# Side-chain replacements in a minibinder for Immunity protein 50

Target, Immunity protein 50: MQVTEVLDALAALYRACDHPDVVEVSRYGRDTKPGGQSPPGVKLTYQSGSSALLSATSEPRPVPAPVSLPAEMPPPTRRAIRMLVFTTQLLDFARPPIFKGWETCDLPGVWLSPSALRINCADGATVYLHVTVASGASREPETDPYPDYRFPKGSAPGLR

Starting minibinder: SEKELRELFEKHPDIFISKQAELVKEDDPDIKISDEDLRKHTRKHLSAHLEVFADFFEKVLKEQ

The two are predicted to dock like this:
């Protein structure tokens, strides 16, 4: 799979799970419009107005070891790590047949940890997505505002 | 537009870099990096993702 197809699939999953704190799911980057220069990615915009990104990045050399995520959902004040945990939980729930595996790791030269989501596609391709925050966390709720949210059954086609 | 955002960023880089670096530290308070290295990474990241940060640029300007 191409990285843009992986990002389109993730965007479809984010839209289908319809989390109440996510007000917009945006695909961006040079593949989405003429003259675009940003790396391909997906942006989640939250009710607070903050946002977090998953952006395509080069395959690291050497291949990084997996890095653990926290067991519990981080508070909204921790948007980057929260996006990684949420995405992993969504993939664990949906288990899309186009993906064989997903794990978090560190990119070389990037000081954030974990800094990336690695997706192993069913066709053998591997995609690396760098996580960052794109706009402010200064007015985030300190605790999860939707503690009773559960992934909807049938949240995306082919999700089982 | 990306051209307009590029011109804005290049004219006043420090206000955007400082605000975004502050947000990164708030998001990851356990970060173990010098302020200098964080600012270098932030500059590179904003420069590569200008359009994605359009709302951020607008918010920072309103706060000036």

All structures and outcomes here were computed rather than measured, so real binding may differ.

## Trial 1: p.Val24Glu + p.Asp27Tyr

The binder carrying p.Val24Glu + p.Asp27Tyr ranked worse than its parent, the starting design. In the parent's helix 2, Val24 lay against target Trp111, while Asp27 nestled among target Arg78, Arg79 and Val133 and hydrogen-bonded to the backbone of Arg79 and Ala80. The variant could not be placed reliably and was dropped. Charge beside an indole ring or the loss of a compact hydrogen-bond acceptor may have been responsible.

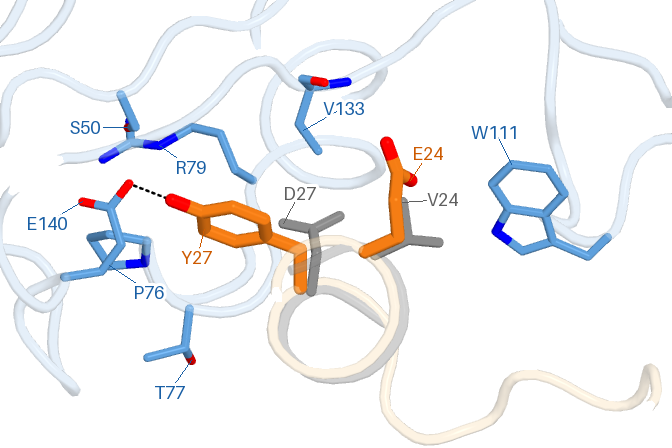
Binder p.Val24Glu + p.Asp27Tyr near target Arg79, Trp111 and Val133, with old side chains gray, new ones orange and target residues blue. The close-ups each come from a single predicted structure, whose polar contacts are dashed; only those that persist from model to model count as bonds in the text.

## Trial 2: p.Pro29Leu

The predicted effect of p.Pro29Leu was strongly negative. Binder Pro29, in the loop after helix 2, had rested against target Arg78, and with leucine no dependable binding arrangement emerged. Proline restricts the backbone, so it may have held this loop in a shape that suited the target. It stayed in the parent.

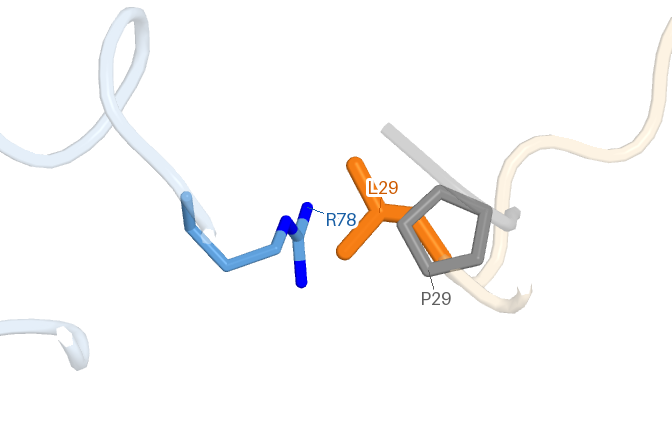
Binder p.Pro29Leu, overlaid on the parent's pose, beside target Arg78.

## Trial 3: p.Val52Ile

The replacement p.Val52Ile was predicted to destabilize the complex. From the loop after helix 3, binder Val52 had contacted target Tyr28 and Leu53, and its backbone had hydrogen-bonded to target Lys43. The variant's placement was uncertain, and valine was retained. Isoleucine is only slightly larger, which suggests that this site had little room to spare.

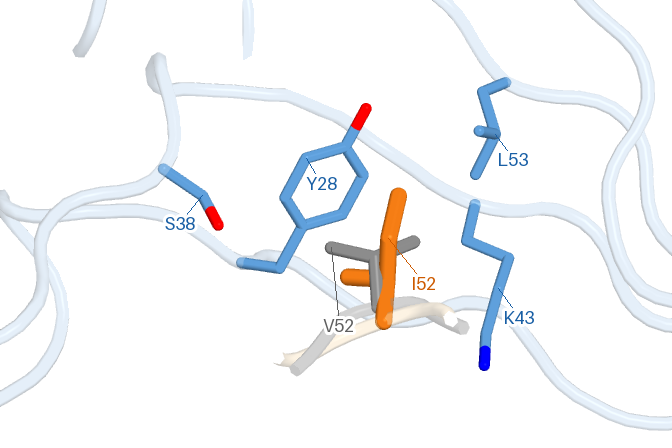
Binder p.Val52Ile among target Tyr28, Ser38, Lys43 and Leu53.

## Trial 4: p.Gln20His + p.Leu50Ile

With p.Gln20His + p.Leu50Ile, the design ranked far better and became the parent. In binder helix 2, His20 preserved the hydrogen bond that glutamine had made to the backbone of target Val133. In helix 3, Leu50 had grazed target Ser38, whereas Ile50 made no lasting target contact. Elsewhere, binder Leu23 gained contact with target Val133, and binder Glu51 lost its salt bridge to target Lys33.

The more rigid histidine may have seated helix 2 better, but these contacts hardly explain so large a gain, and neither replacement was tested alone.

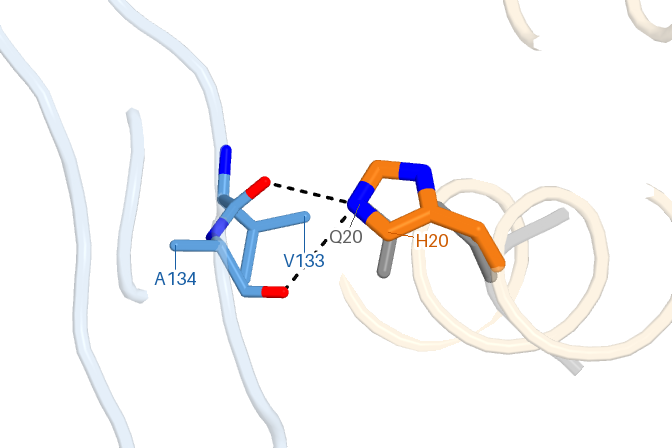
Binder p.Gln20His beside target Val133 and Ala134.

## Trial 5: p.Phe53Gln

On its own, p.Phe53Gln was expected to reduce affinity sharply, and the parent stood. Binder Phe53, in the loop after helix 3, had leaned on target Ala134, and the variant had no trustworthy docked position. With the neighbors it had in this parent, the ring may have supplied nonpolar packing that glutamine could not make up.

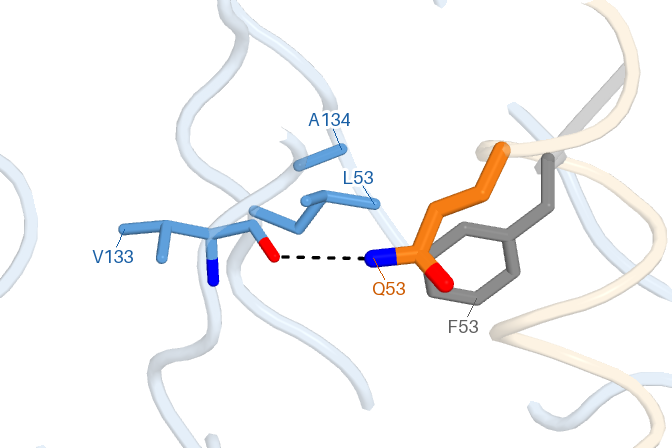
Binder p.Phe53Gln near target Leu53, Val133 and Ala134.

## Trial 6: p.Glu7Lys + p.Ile31Met + p.Ala48Asp

The combination p.Glu7Lys + p.Ile31Met + p.Ala48Asp had a negative predicted effect and was not kept. Binder position 7, in helix 1, had no persistent target contact with either side chain. Loop residue Ile31 had packed against target Trp111, which Met31 only brushed. In helix 3, Ala48 had lightly touched target Gln37, Ser38 and Pro39, while Asp48 hydrogen-bonded to Ser38 through its own backbone. Looser packing on the tryptophan is a plausible cause, although it was not isolated.

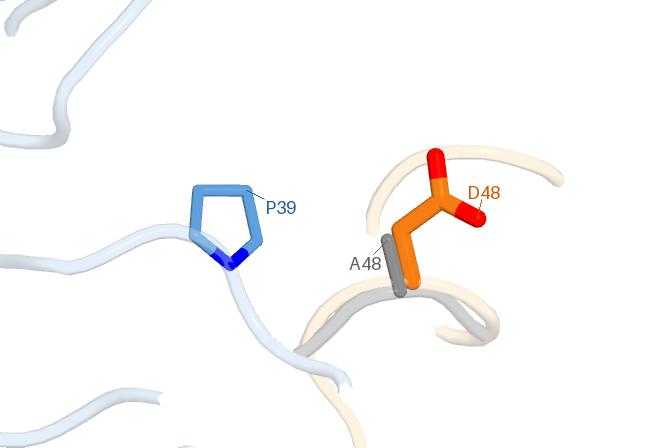
Binder p.Ala48Asp beside target Pro39.

## Trial 7: p.Phe16Leu + p.Ile50Leu + p.Phe53His

Together, p.Phe16Leu + p.Ile50Leu + p.Phe53His were predicted to destabilize the complex greatly, so none was carried forward. Binder Phe16 in helix 2 and Ile50 in helix 3 had lacked regular target contacts, whereas Phe53 had met target Ala134. The variant's binding geometry was unresolved. The cost could have come from the more polar ring at position 53, from altered packing within the binder, or from both.

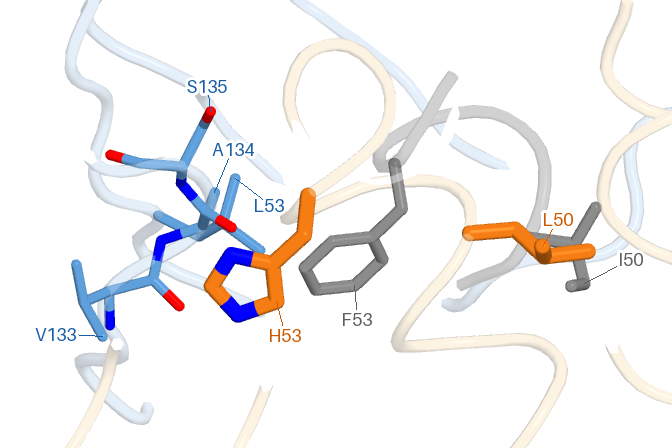
Binder p.Ile50Leu + p.Phe53His, overlaid on the parent's pose, with target Leu53, Val133, Ala134 and Ser135.

## Trial 8: p.Ile33Leu + p.Phe56Val

The pair p.Ile33Leu + p.Phe56Val ranked far worse and was discarded. Binder Ile33, in the loop before helix 3, had pressed against target Trp111, and Phe56 in helix 4 had skimmed target Ala134 and Ser135. No convincing complex was obtained. Both replacements preserved hydrophobic character, so shape or size probably mattered at one or both positions.

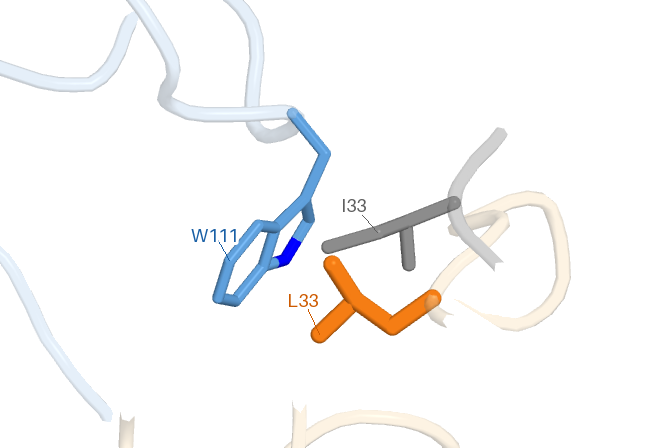
Binder p.Ile33Leu, overlaid on the parent's pose, beside target Trp111.

## Trial 9: p.Ile31Tyr

A large negative effect was predicted for p.Ile31Tyr, and isoleucine stayed. Tyr31 in the binder loop still lay against target Trp111, but binder Asp27 lost its packing on target Val133, and binder His45 lost its hydrogen bond to target Thr132. The bulkier ring may have shifted the binder, preserving a local contact at the expense of others.

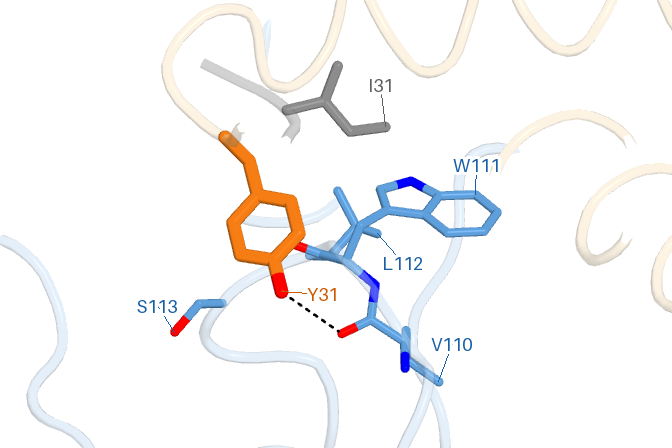
Binder p.Ile31Tyr near target Val110, Trp111, Leu112 and Ser113.

## Trial 10: p.Asp27Trp

Introducing p.Asp27Trp was expected to reduce affinity greatly, leaving the parent unchanged. Binder Asp27 had fitted against target Arg78, Arg79 and Val133 while hydrogen-bonding to the backbone of Arg79 and Ala80. The variant could not be positioned with confidence. A small carboxylate suits backbone NH groups at the start of a helix, especially near arginines. Tryptophan, like the tyrosine in trial 1, presumably could neither fit nor bond in that way.

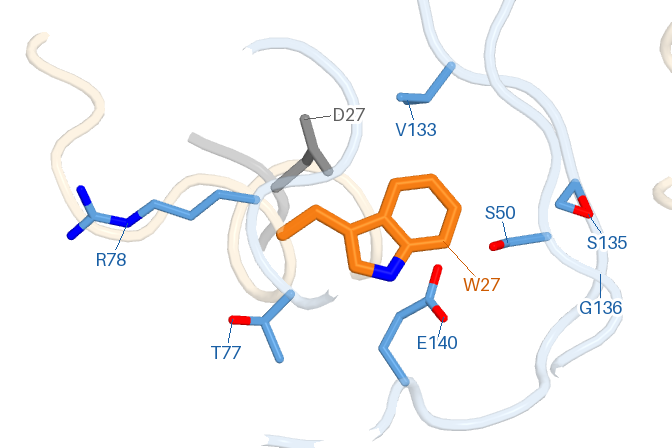
Binder p.Asp27Trp near target Thr77, Arg78, Val133 and Ser135.

## Trial 11: p.His20Glu + p.Ile31Trp

The variant with p.His20Glu + p.Ile31Trp ranked far worse and was set aside. Binder His20 had bonded to the backbone of target Val133, and Ile31 had contacted target Trp111, but the new residues' contacts could not be established. Glutamate cannot ordinarily donate a hydrogen bond to a backbone carbonyl, and tryptophan may have crowded position 31 as tyrosine seemed to. Either could account for the result.

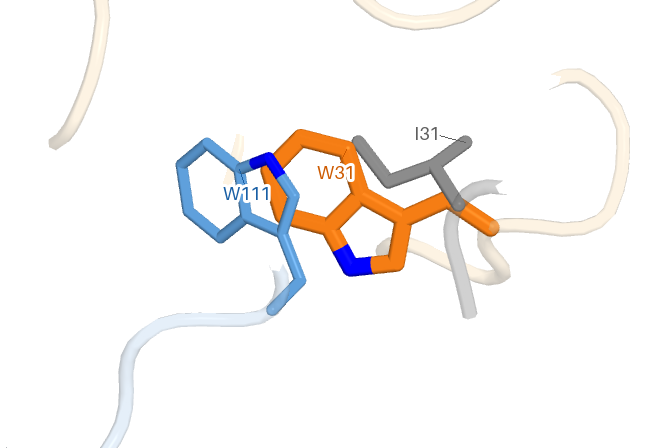
Binder p.Ile31Trp, overlaid on the parent's pose, beside target Trp111.

## Trial 12: p.Leu23Glu

The replacement p.Leu23Glu was predicted to destabilize the complex severely and was not adopted. Leu23, in binder helix 2, had covered target Val133, Ser135 and Gly136, and the glutamate variant had no well-defined binding mode. Burying a carboxylate against this uncharged stretch would probably strip away its water with little compensation.

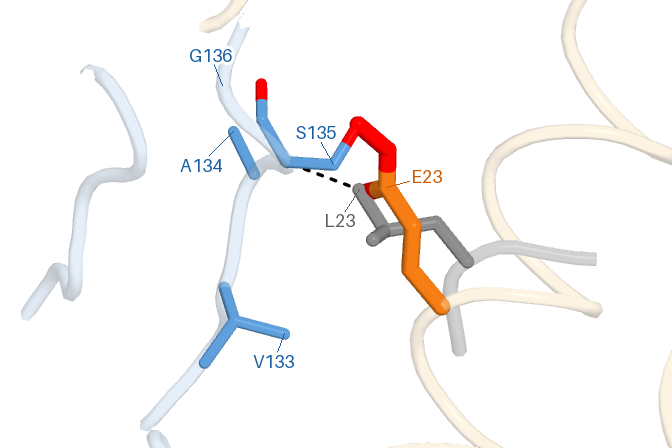
Binder p.Leu23Glu alongside target Val133, Ala134, Ser135 and Gly136.

## Trial 13: p.Leu23Gln + p.Phe53Val

For p.Leu23Gln + p.Phe53Val, the predicted effect was negative, and the parent was retained. Binder Gln23 touched target Gly136 and hydrogen-bonded to its backbone, but lacked leucine's packing on Val133 and Ser135. Binder Val53 still reached target Ala134.

Elsewhere, binder His45 traded its hydrogen bond with target Thr132 for one to the Val133 backbone, binder His49 met target Leu53, and binder Glu51 regained its salt bridge to target Lys33. The new contacts may not have repaid the reduced nonpolar surface at binder positions 23 and 53.

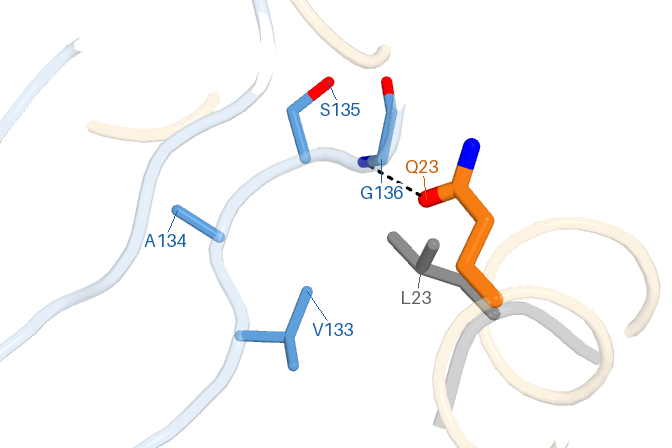
Binder p.Leu23Gln alongside target Val133, Ala134, Ser135 and Gly136.

## Trial 14: p.His20Tyr

The replacement p.His20Tyr was expected to enhance affinity, and this variant became the parent. Binder Tyr20 maintained the hydrogen bond to the backbone of target Val133 and also packed against that residue. Because nothing else was replaced, the gain belonged to tyrosine, probably because it combines a hydrogen-bond donor with a broader ring.

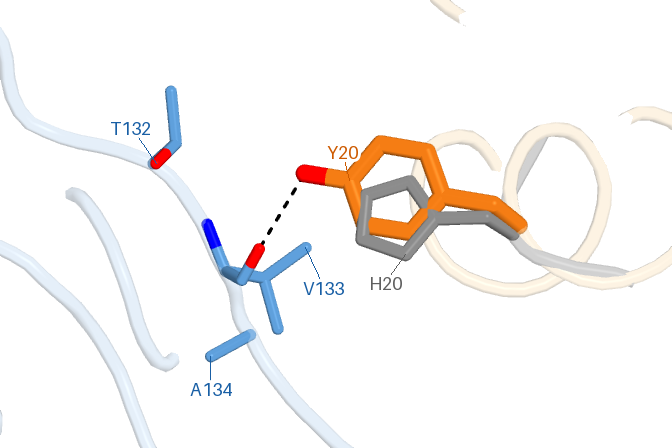
Binder p.His20Tyr near target Thr132, Val133 and Ala134.

## Trial 15: p.Tyr20Ile

With p.Tyr20Ile, the design ranked far worse, so tyrosine remained. Binder Tyr20 had provided both packing and a backbone-directed hydrogen bond at target Val133, and the variant's location on the target was unclear. Isoleucine is shorter and has no polar side-chain group, which suggests that hydrophobicity alone was insufficient here.

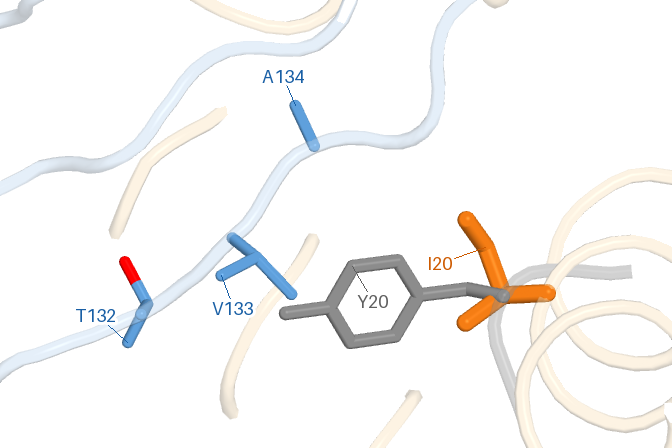
Binder p.Tyr20Ile near target Thr132, Val133 and Ala134.

## Trial 16: p.His41Glu + p.His45Phe + p.Phe53Gln

Jointly, p.His41Glu + p.His45Phe + p.Phe53Gln were predicted to stabilize the complex, and all were kept. In binder helix 3, Glu41 lay against target Trp111 as histidine had. Phe45 gave up the hydrogen bond to target Thr132 but still packed there and also reached target Leu53. Binder Gln53 stayed against target Ala134 and added a hydrogen bond to its backbone. Meanwhile, binder Glu51 lost hydrogen bonds to target Ser38 and the backbone of target Gly29.

The same p.Phe53Gln had ranked far worse in trial 5, so its effect apparently depended on context. Binder Phe45 may have supplied nonpolar packing that made Phe53 dispensable, although Tyr20 and Glu41 also differed from that earlier variant. No single replacement can be credited.

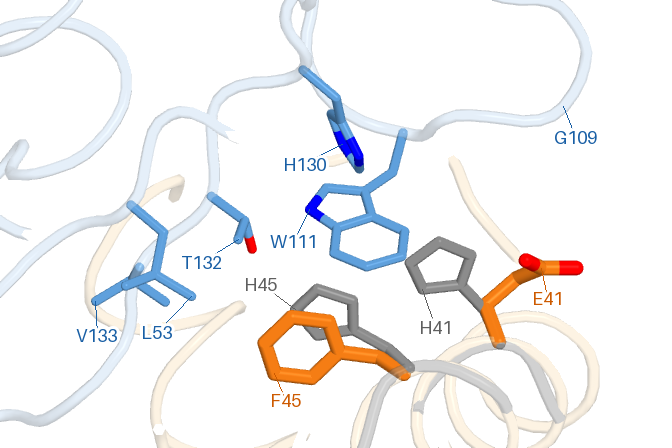
Binder p.His41Glu + p.His45Phe near target Leu53, Trp111 and Thr132.

## The resulting design

The best design came from trial 16: SEKELRELFEKHPDIFISKYAELVKEDDPDIKISDEDLRKETRKFLSAHIEVQADFFEKVLKEQ

It carried p.Gln20Tyr + p.His41Glu + p.His45Phe + p.Leu50Ile + p.Phe53Gln, ranked far better than the starting design, and had a confidently predicted interface.

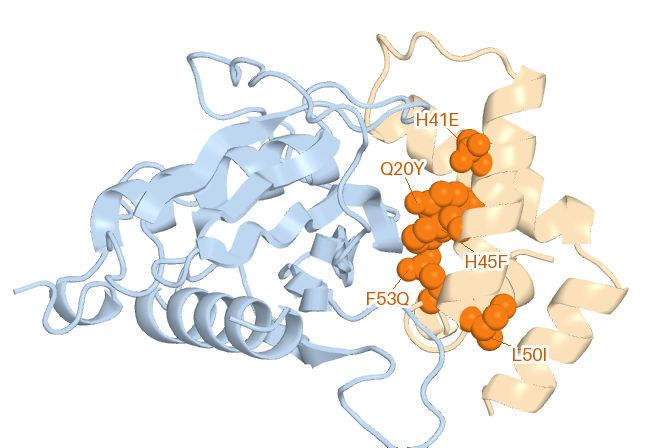
The whole final complex, with the target pale blue, the binder pale orange and side chains that differ from the start as orange spheres.

## What this target wants from a binder

Along target Thr132 to Gly136, the predictions favored close packing combined with hydrogen bonds to the backbone. Binder position 20 did best with tyrosine, an aromatic donor, and position 23 with nonpolar leucine. Binder Phe45 and Gln53 were favored as a set with Glu41, while every other variant that replaced Phe53 ranked below its parent.

At target Arg78 to Ala80, the favored binder residues were a small, acidic Asp27 and a rigid Pro29. Target Trp111 was surrounded by the binder's aliphatic Val24, Ile31, Ile33 and Leu38, together with Glu41, and compact Val52 suited target Tyr28 and Leu53. The final model also had salt bridges from binder Asp28, Glu51 and Asp55 to target Arg78, Lys33 and Lys43, respectively, although those binder positions were never varied.

The predictions argued against large aromatic rings at binder positions 27 and 31, negative charge at 23, isoleucine at 20 or 52, and leucine in place of Pro29. Overall, they favored keeping nonpolar packing intact when adding polar contacts.